Side-chain swaps in a minibinder for LYR motif-containing protein 2

A glutamate stood out on the helical binding site of the target, LYR motif-containing protein 2 from flowering plants. In the starting model it paired with an arginine from helix 2 of a 76-residue minibinder while lying against aliphatic side chains from helix 3. All structures here were generated by modelling, and the effects on binding were predicted from them rather than measured.

Target sequence: MDLQDFLIRARIFKLYRQALRVAARAPPPARGELRQTIRQEIEINRNCNDKQRIRFLISEGLEKLKRLDEMLDMQGH

Starting binder: MSLEEAGEELERIAEEALEELKGSPDLVRRVRRIRSIARTIFDASEDESPERRGAGTEIIAFLMFLLENIIEEGAN

In silico complex, binder last:
Amino acid sequence: MDLQDFLIRARIFKLYRQALRVAARAPPPARGELRQTIRQEIEINRNCNDKQRIRFLISEGLEKLKRLDEMLDMQGH
Amino acid sequence: MSLEEAGEELERIAEEALEELKGSPDLVRRVRRIRSIARTIFDASEDESPERRGAGTEIIAFLMFLLENIIEEGAN
């Protein structure tokens, strides 16, 4: 349980960092609110007691961010 | 997926979420906030370079993921 909790926490932090990198590319009018919303949504899910739901959320989020990162790499960044 | 397609799809998902979650004020508020951010991004991106339109599209697609998570939260 403690090891699983550490691994889940580490993946949540990875998801958070990657989501904030995407937010930094947002148009200026949206950046602040987007960053705040991402933090709030991830924080709500971090406190969820349903570990199966947390695993699902992490897995889906990382896959979407991976696809976004691949699109950015194609554009030369 | 184009910026226009992403915007339309997010609006569709948000409207479905608002209908399904209308008994949950906190969830509705979160859905409306995300929809508002998506509209701001769409408006700021639509008359921009293909590069900026692409970035806007990617961000709107991520917002769809956040909406799906709120919907799943309300379903349980």

That glutamate was target E41. Every swap was made in the binder, and each trial was compared with its parent, the best design up to that point.

Trial 1. R33H and L63W replaced an arginine that paired with target E33 and hydrogen-bonded to Q36, T37 and Q40, and a leucine that grazed target L34. Predicted recognition of the target was far poorer, and the parent stayed. No reliable pose emerged, so the cause remained open, though tryptophan may have been too bulky.

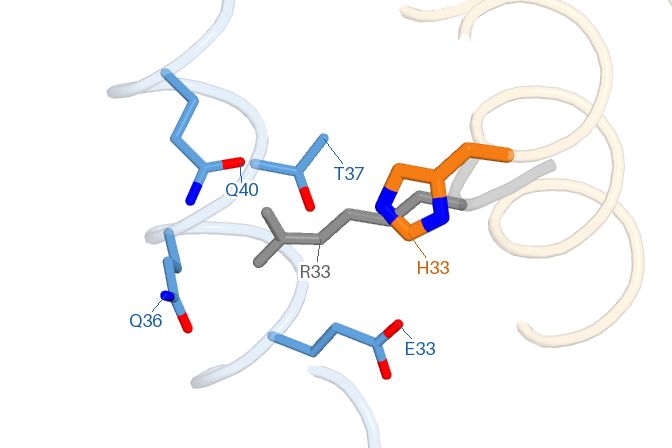
R33H beside target E33, Q36, T37 and Q40, with the old side chain gray, the new one orange and target residues blue. Here and below, any dashes link polar atoms that lie close in one sampled model; the discussion ignores those that don't recur across predictions.

Trial 2. E58D and L66V shortened side chains that rested on target L68 and M71, and on target E41, respectively. Relative to the parent, the variant was predicted to bind worse and was dropped. Both residues kept their partners, so any loss was presumably in closeness of fit.

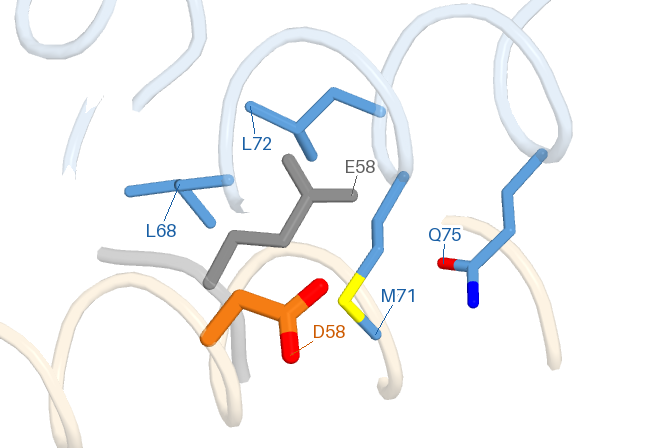
E58D with target L68, M71, L72 and Q75.

Trial 3. A44W enlarged an alanine against target P27, and F65Q removed a ring lying across target L57, E60, G61 and K64. The computed effect on binding was strongly unfavorable, and neither swap was kept. The binder could not be placed with confidence; crowding at 44 and lost aromatic packing at 65 were both plausible causes.

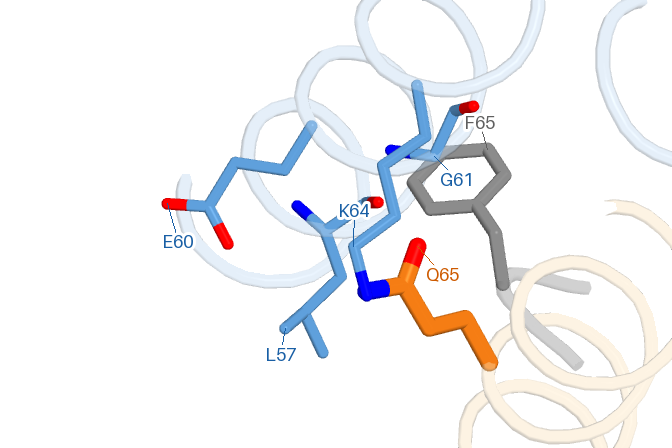
F65Q with target L57, E60, G61 and K64.

Trial 4. R30N replaced the arginine that paired with target E41 and leaned on I44, while E58A trimmed the glutamate on target L68 and M71. All told, the variant was expected to bind much more weakly and was discarded. Its pose was uncertain. Loss of the salt bridge seemed a likely reason, asparagine being short and neutral.

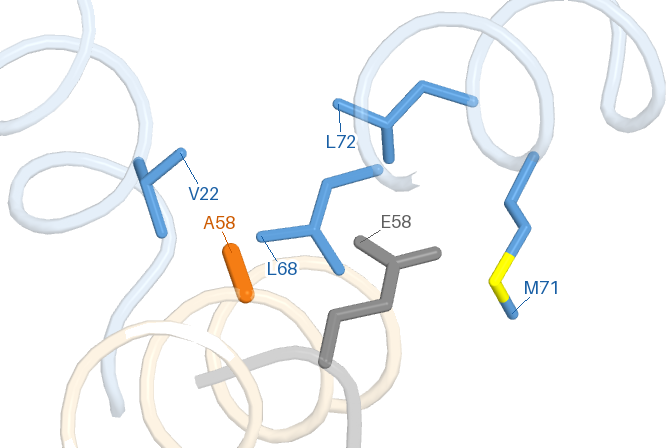
E58A laid onto the parent's pose, near target V22, L68, M71 and L72.

Trial 5. R33G removed the side chain bonded to target E33, Q36, T37 and Q40, and E51L changed a residue against target Q75. Modelled recognition was essentially intact, and the parent was retained. G33 made no steady contact, L51 still met Q75, and binder I59 gained target L68. The arginine's polar network was apparently worth less than it looked, unless the other changes compensated.

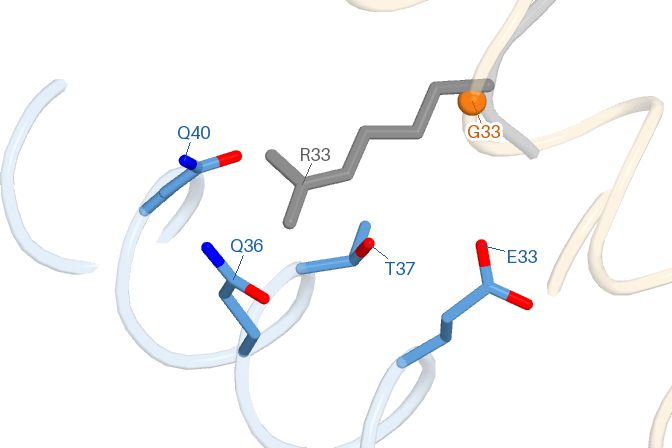
R33G with target E33, Q36, T37 and Q40.

Trial 6. R33L replaced the same arginine, and I37Q put an amide where isoleucine sat against target E33, L34 and T37. Compared with the parent, which stayed, predicted binding was far worse. L33 touched only E33. Q37 hydrogen-bonded to T37 and the E33 backbone but left L34, and binder I41 lost target P27. The new bonds probably did not repay the lost nonpolar packing and the cost of stripping water from an amide.

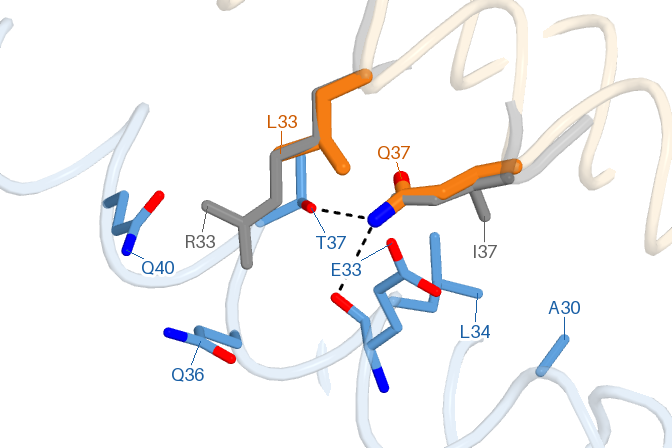
I37Q and R33L with target A30, E33, L34, Q36, T37 and Q40.

Trial 7. R30M and E72Q neutralized the arginine on target E41 and I44 and a glutamate against target R53. The prediction for binding was strongly unfavorable, and the pair was set aside. There was no dependable pose to inspect, but methionine offers length without charge, which again suggested the missing salt bridge.

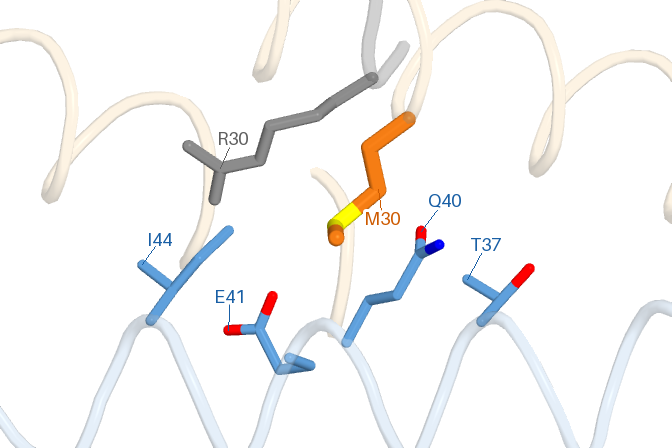
R30M with target T37, Q40, E41 and I44.

Trial 8. R30K and E72F changed those same neighbors of target E41, I44 and R53. Overall, the variant was predicted to bind more weakly and was not kept. K30 preserved the salt bridge but lost I44, and F72 lay against R53. Binder I37 left target T37, and binder E73 approached the like-charged target E41. Charge at 30 seemed to supply only part of what arginine offered, although F72 may also have carried a cost.

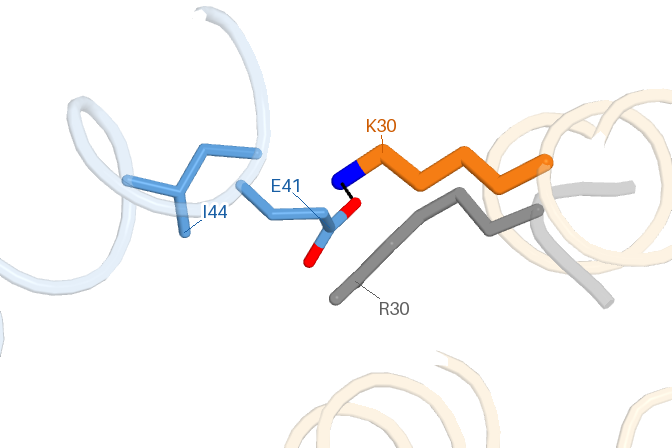
R30K with target E41 and I44.

Trial 9. R30Q replaced the partner of target E41 and I44, and F62I removed a ring seated on target I38 and L65. Computed recognition was much poorer, so the parent stood. No trustworthy pose was found. The lost charge, a poorly filled hydrophobic patch, or both could have been responsible.

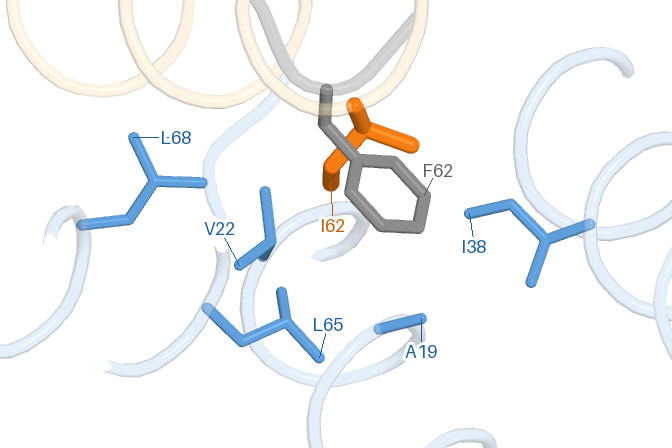
F62I laid onto the parent's pose, among target A19, V22, I38, L65 and L68.

Trial 10. I37H changed the isoleucine on target E33, L34 and T37, and N76Y the terminal residue that brushed target R53. Relative to the parent, the variant was expected to bind far worse and was rejected. H37 kept its neighbors and hydrogen-bonded to T37, while Y76 stayed marginal. However, binder R33 lost its bonds to target E33 and Q36, and binder T40 left target P29, suggesting that the ring unsettled helix 2.

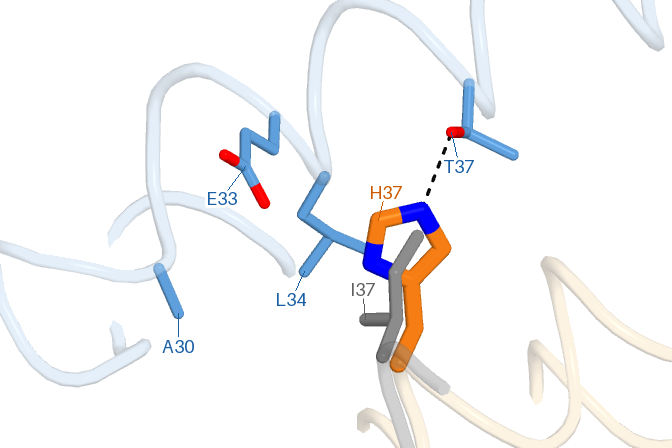
I37H with target A30, E33, L34 and T37.

Trial 11. I41V shortened a residue on target P27 and A30, and A75Q altered one with no lasting target contact. The predicted effect on binding was about neutral, and the parent remained. V41 only grazed A30 and Q75 stayed unengaged, so the packing at 41 probably contributed little.

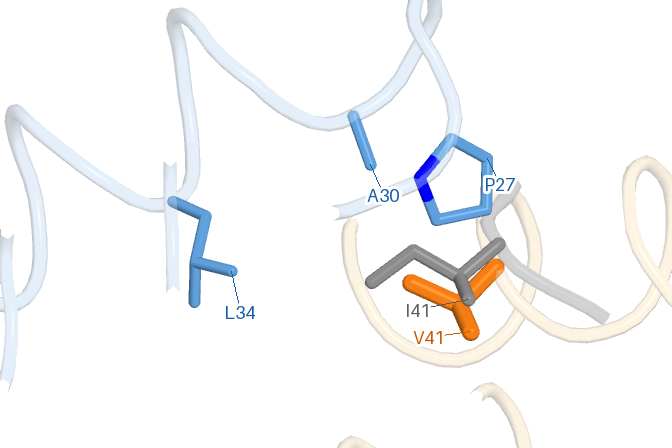
I41V with target P27, A30 and L34.

Trial 12. E58A and I59V trimmed the glutamate on target L68 and M71 and the isoleucine on target A26. All told, the variant was predicted to bind more strongly, and it became the parent. A58 met target L68 and L72, and V59 added target L34, though binder F65 lost target L57. Taking a carboxylate off a nonpolar surface may have helped. The result also pointed to R30N as the main liability in trial 4.

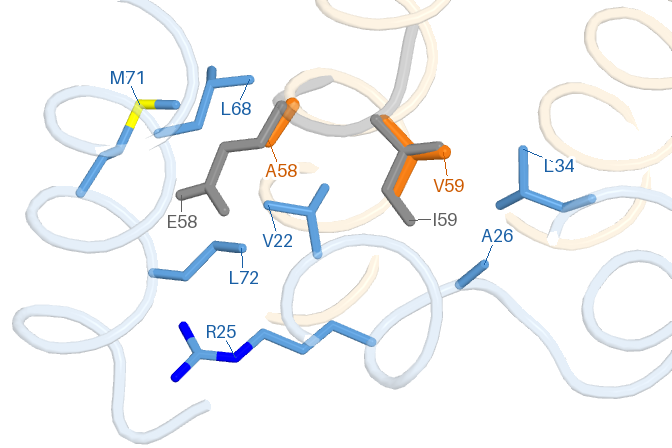
I59V and E58A with target A26, L34, L68, M71 and L72.

Trial 13. I37Y and T40W put large rings where the binder met target E33, L34 and T37, and target P29 and A30, respectively. Modelled recognition was far poorer, and both swaps were dropped. No convincing pose formed, perhaps because helix 2 lay too close to the target to admit such bulk.

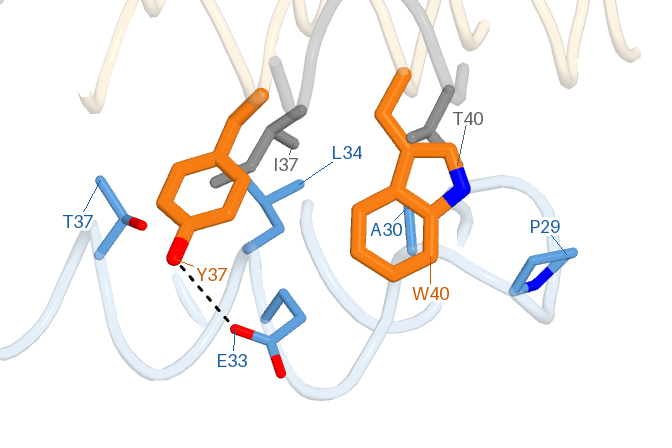
I37Y and T40W with target P29, A30, E33, L34 and T37.

Trial 14. A44G removed the methyl against target P27, and F65H changed the ring over target E60, G61 and K64. Against the parent, which was retained, computed binding was much worse. G44 lost steady contact, H65 kept its neighbors, and binder R52 came near the like-charged target R31. A smaller, more polar ring or a helix loosened by glycine could have explained it.

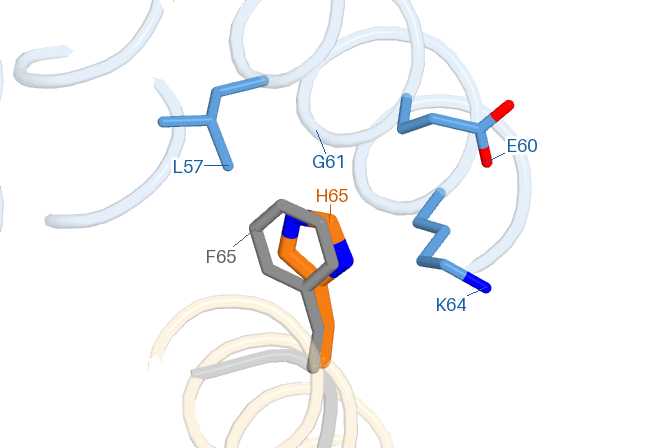
F65H with target L57, E60, G61 and K64.

Trial 15. G54R and E72R replaced a glycine that skimmed target L72 and Q75 and a glutamate that by now only brushed target R53. The predicted effect on binding was favorable, and both were carried forward. R54 merely grazed target M71 and L72, whereas R72 lay on target F56 and formed a salt bridge with E60. That charge pair was the likelier source of the gain, though neither swap was tested alone.

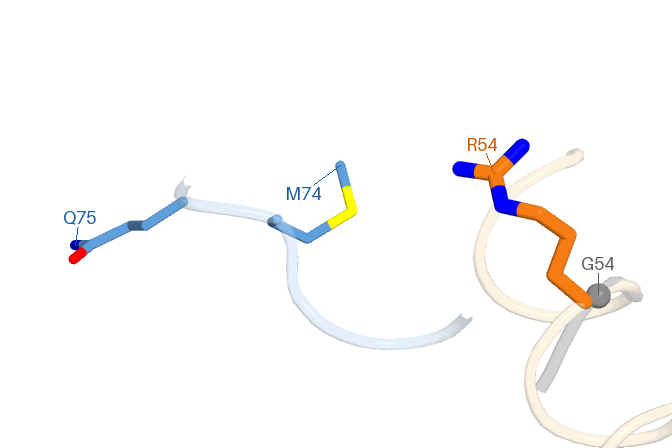
G54R with target M74 and Q75.

Trial 16. R54W changed the arginine at the edge of target M71 and L72, and F65R the ring on target E60, G61 and K64. On the whole, the variant was expected to bind far more weakly and was abandoned. Its placement was unreliable, but a flexible, charged chain at 65 probably covered the target helix less well than a flat ring.

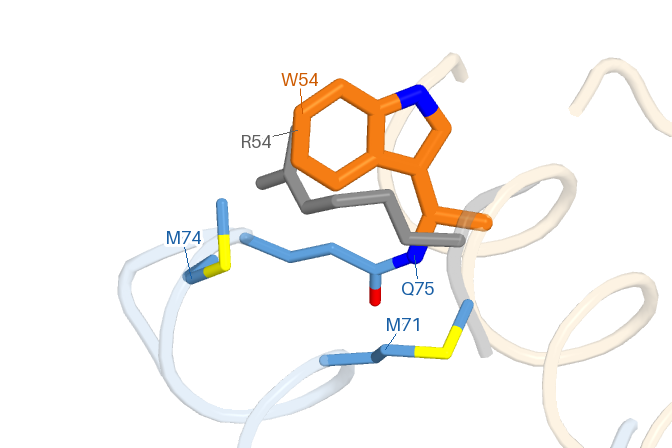
R54W with target M71, M74 and Q75.

Trial 17. F65W enlarged the ring on target E60, G61 and K64, and L66M replaced a leucine only lightly touching target I38 and E41. Predicted recognition was better, making this the parent. W65 regained target L57 and hydrogen-bonded to E60, while M66 settled against target T37, I38 and E41. Binder A44 gained target P29, target L68 passed from binder A58 to F62, and binder V59 lost target V22 and L34. Having no side chain, G61 probably left room for the indole, and unbranched methionine seemed to reach farther than leucine.

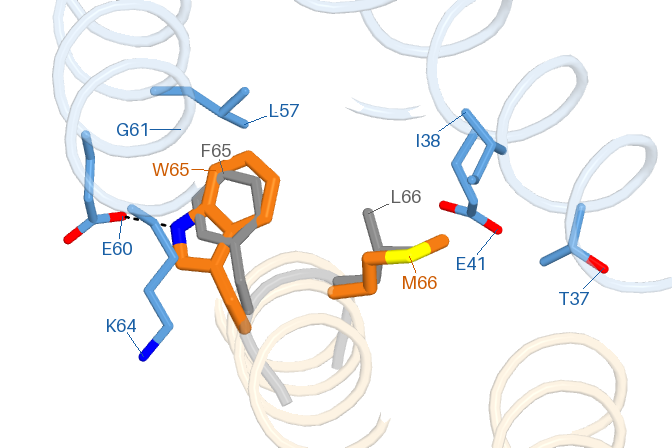
F65W and L66M with target T37, I38, E41, L57, E60, G61 and K64.

Trial 18. M66L and R72E restored starting residues in place of the methionine on target T37, I38 and E41 and the arginine paired with target E60. Relative to the parent, the variant was predicted to bind worse and was not adopted. L66 scarcely reached E41, E72 just brushed target R53, and binder A44 and F62 lost target P29 and L68, respectively. Lost packing and the lost salt bridge may both have counted.

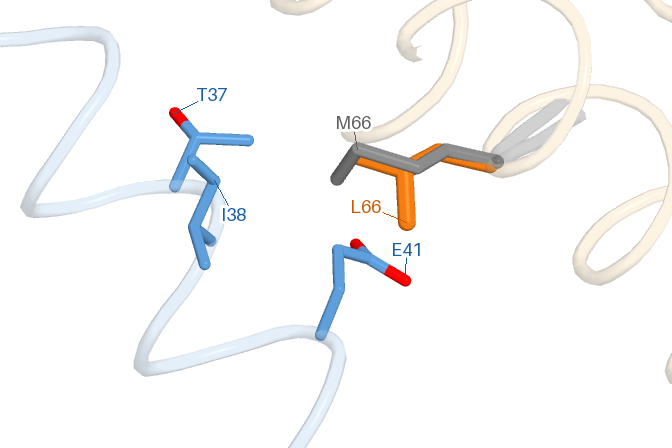
M66L with target T37, I38 and E41.

Trial 19. N69G removed a side chain resting on target L57, and N76Y enlarged the terminal residue grazing target R53. The computed effect on binding was strongly unfavorable, and the parent stayed. G69 held no steady contact, although Y76 now lay against R53. Glycine probably cost packing and helix stability, but N76Y appeared only in poorly rated variants and could not be cleared.

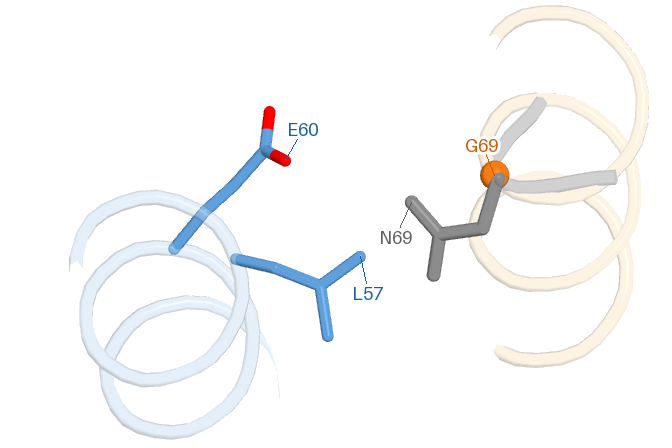
N69G with target L57 and E60.

The best design came from trial 17 and carried G54R, E58A, I59V, F65W, L66M and E72R, all on helix 3. Its interface was modelled with confidence, and it was predicted to bind far better than the start.

Final binder: MSLEEAGEELERIAEEALEELKGSPDLVRRVRRIRSIARTIFDASEDESPERRRAGTAVIAFLMWMLENIIREGAN

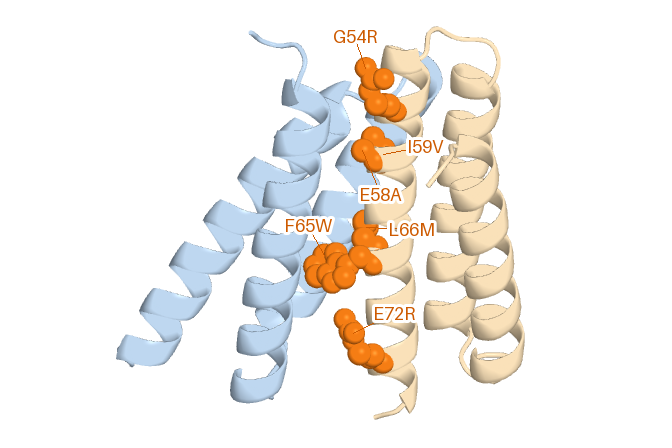
The final complex, with the target pale blue, the binder pale orange and side chains that differ from the start as orange spheres.

On binder helix 2, the predictions favored arginine at 30, against target E41 and I44, and isoleucine at 37, against target L34 and T37. On helix 3 they favored phenylalanine at 62 on the hydrophobic patch around target I38 and L65, a large aromatic at 65 over target G61, methionine at 66 reaching target I38, and arginine at 72 opposite target E60. Small nonpolar residues suited binder positions 58 and 59, while 41, 51, 75 and, in one pairing, 33 tolerated change. The predictions went against variants with a neutral residue at 30, polar or bulky residues at 37, tryptophan at 40 or 44, glutamine, histidine or arginine at 65, or glycine at 44 or 69. Because the swaps always came in pairs, each preference for a single position remained an inference.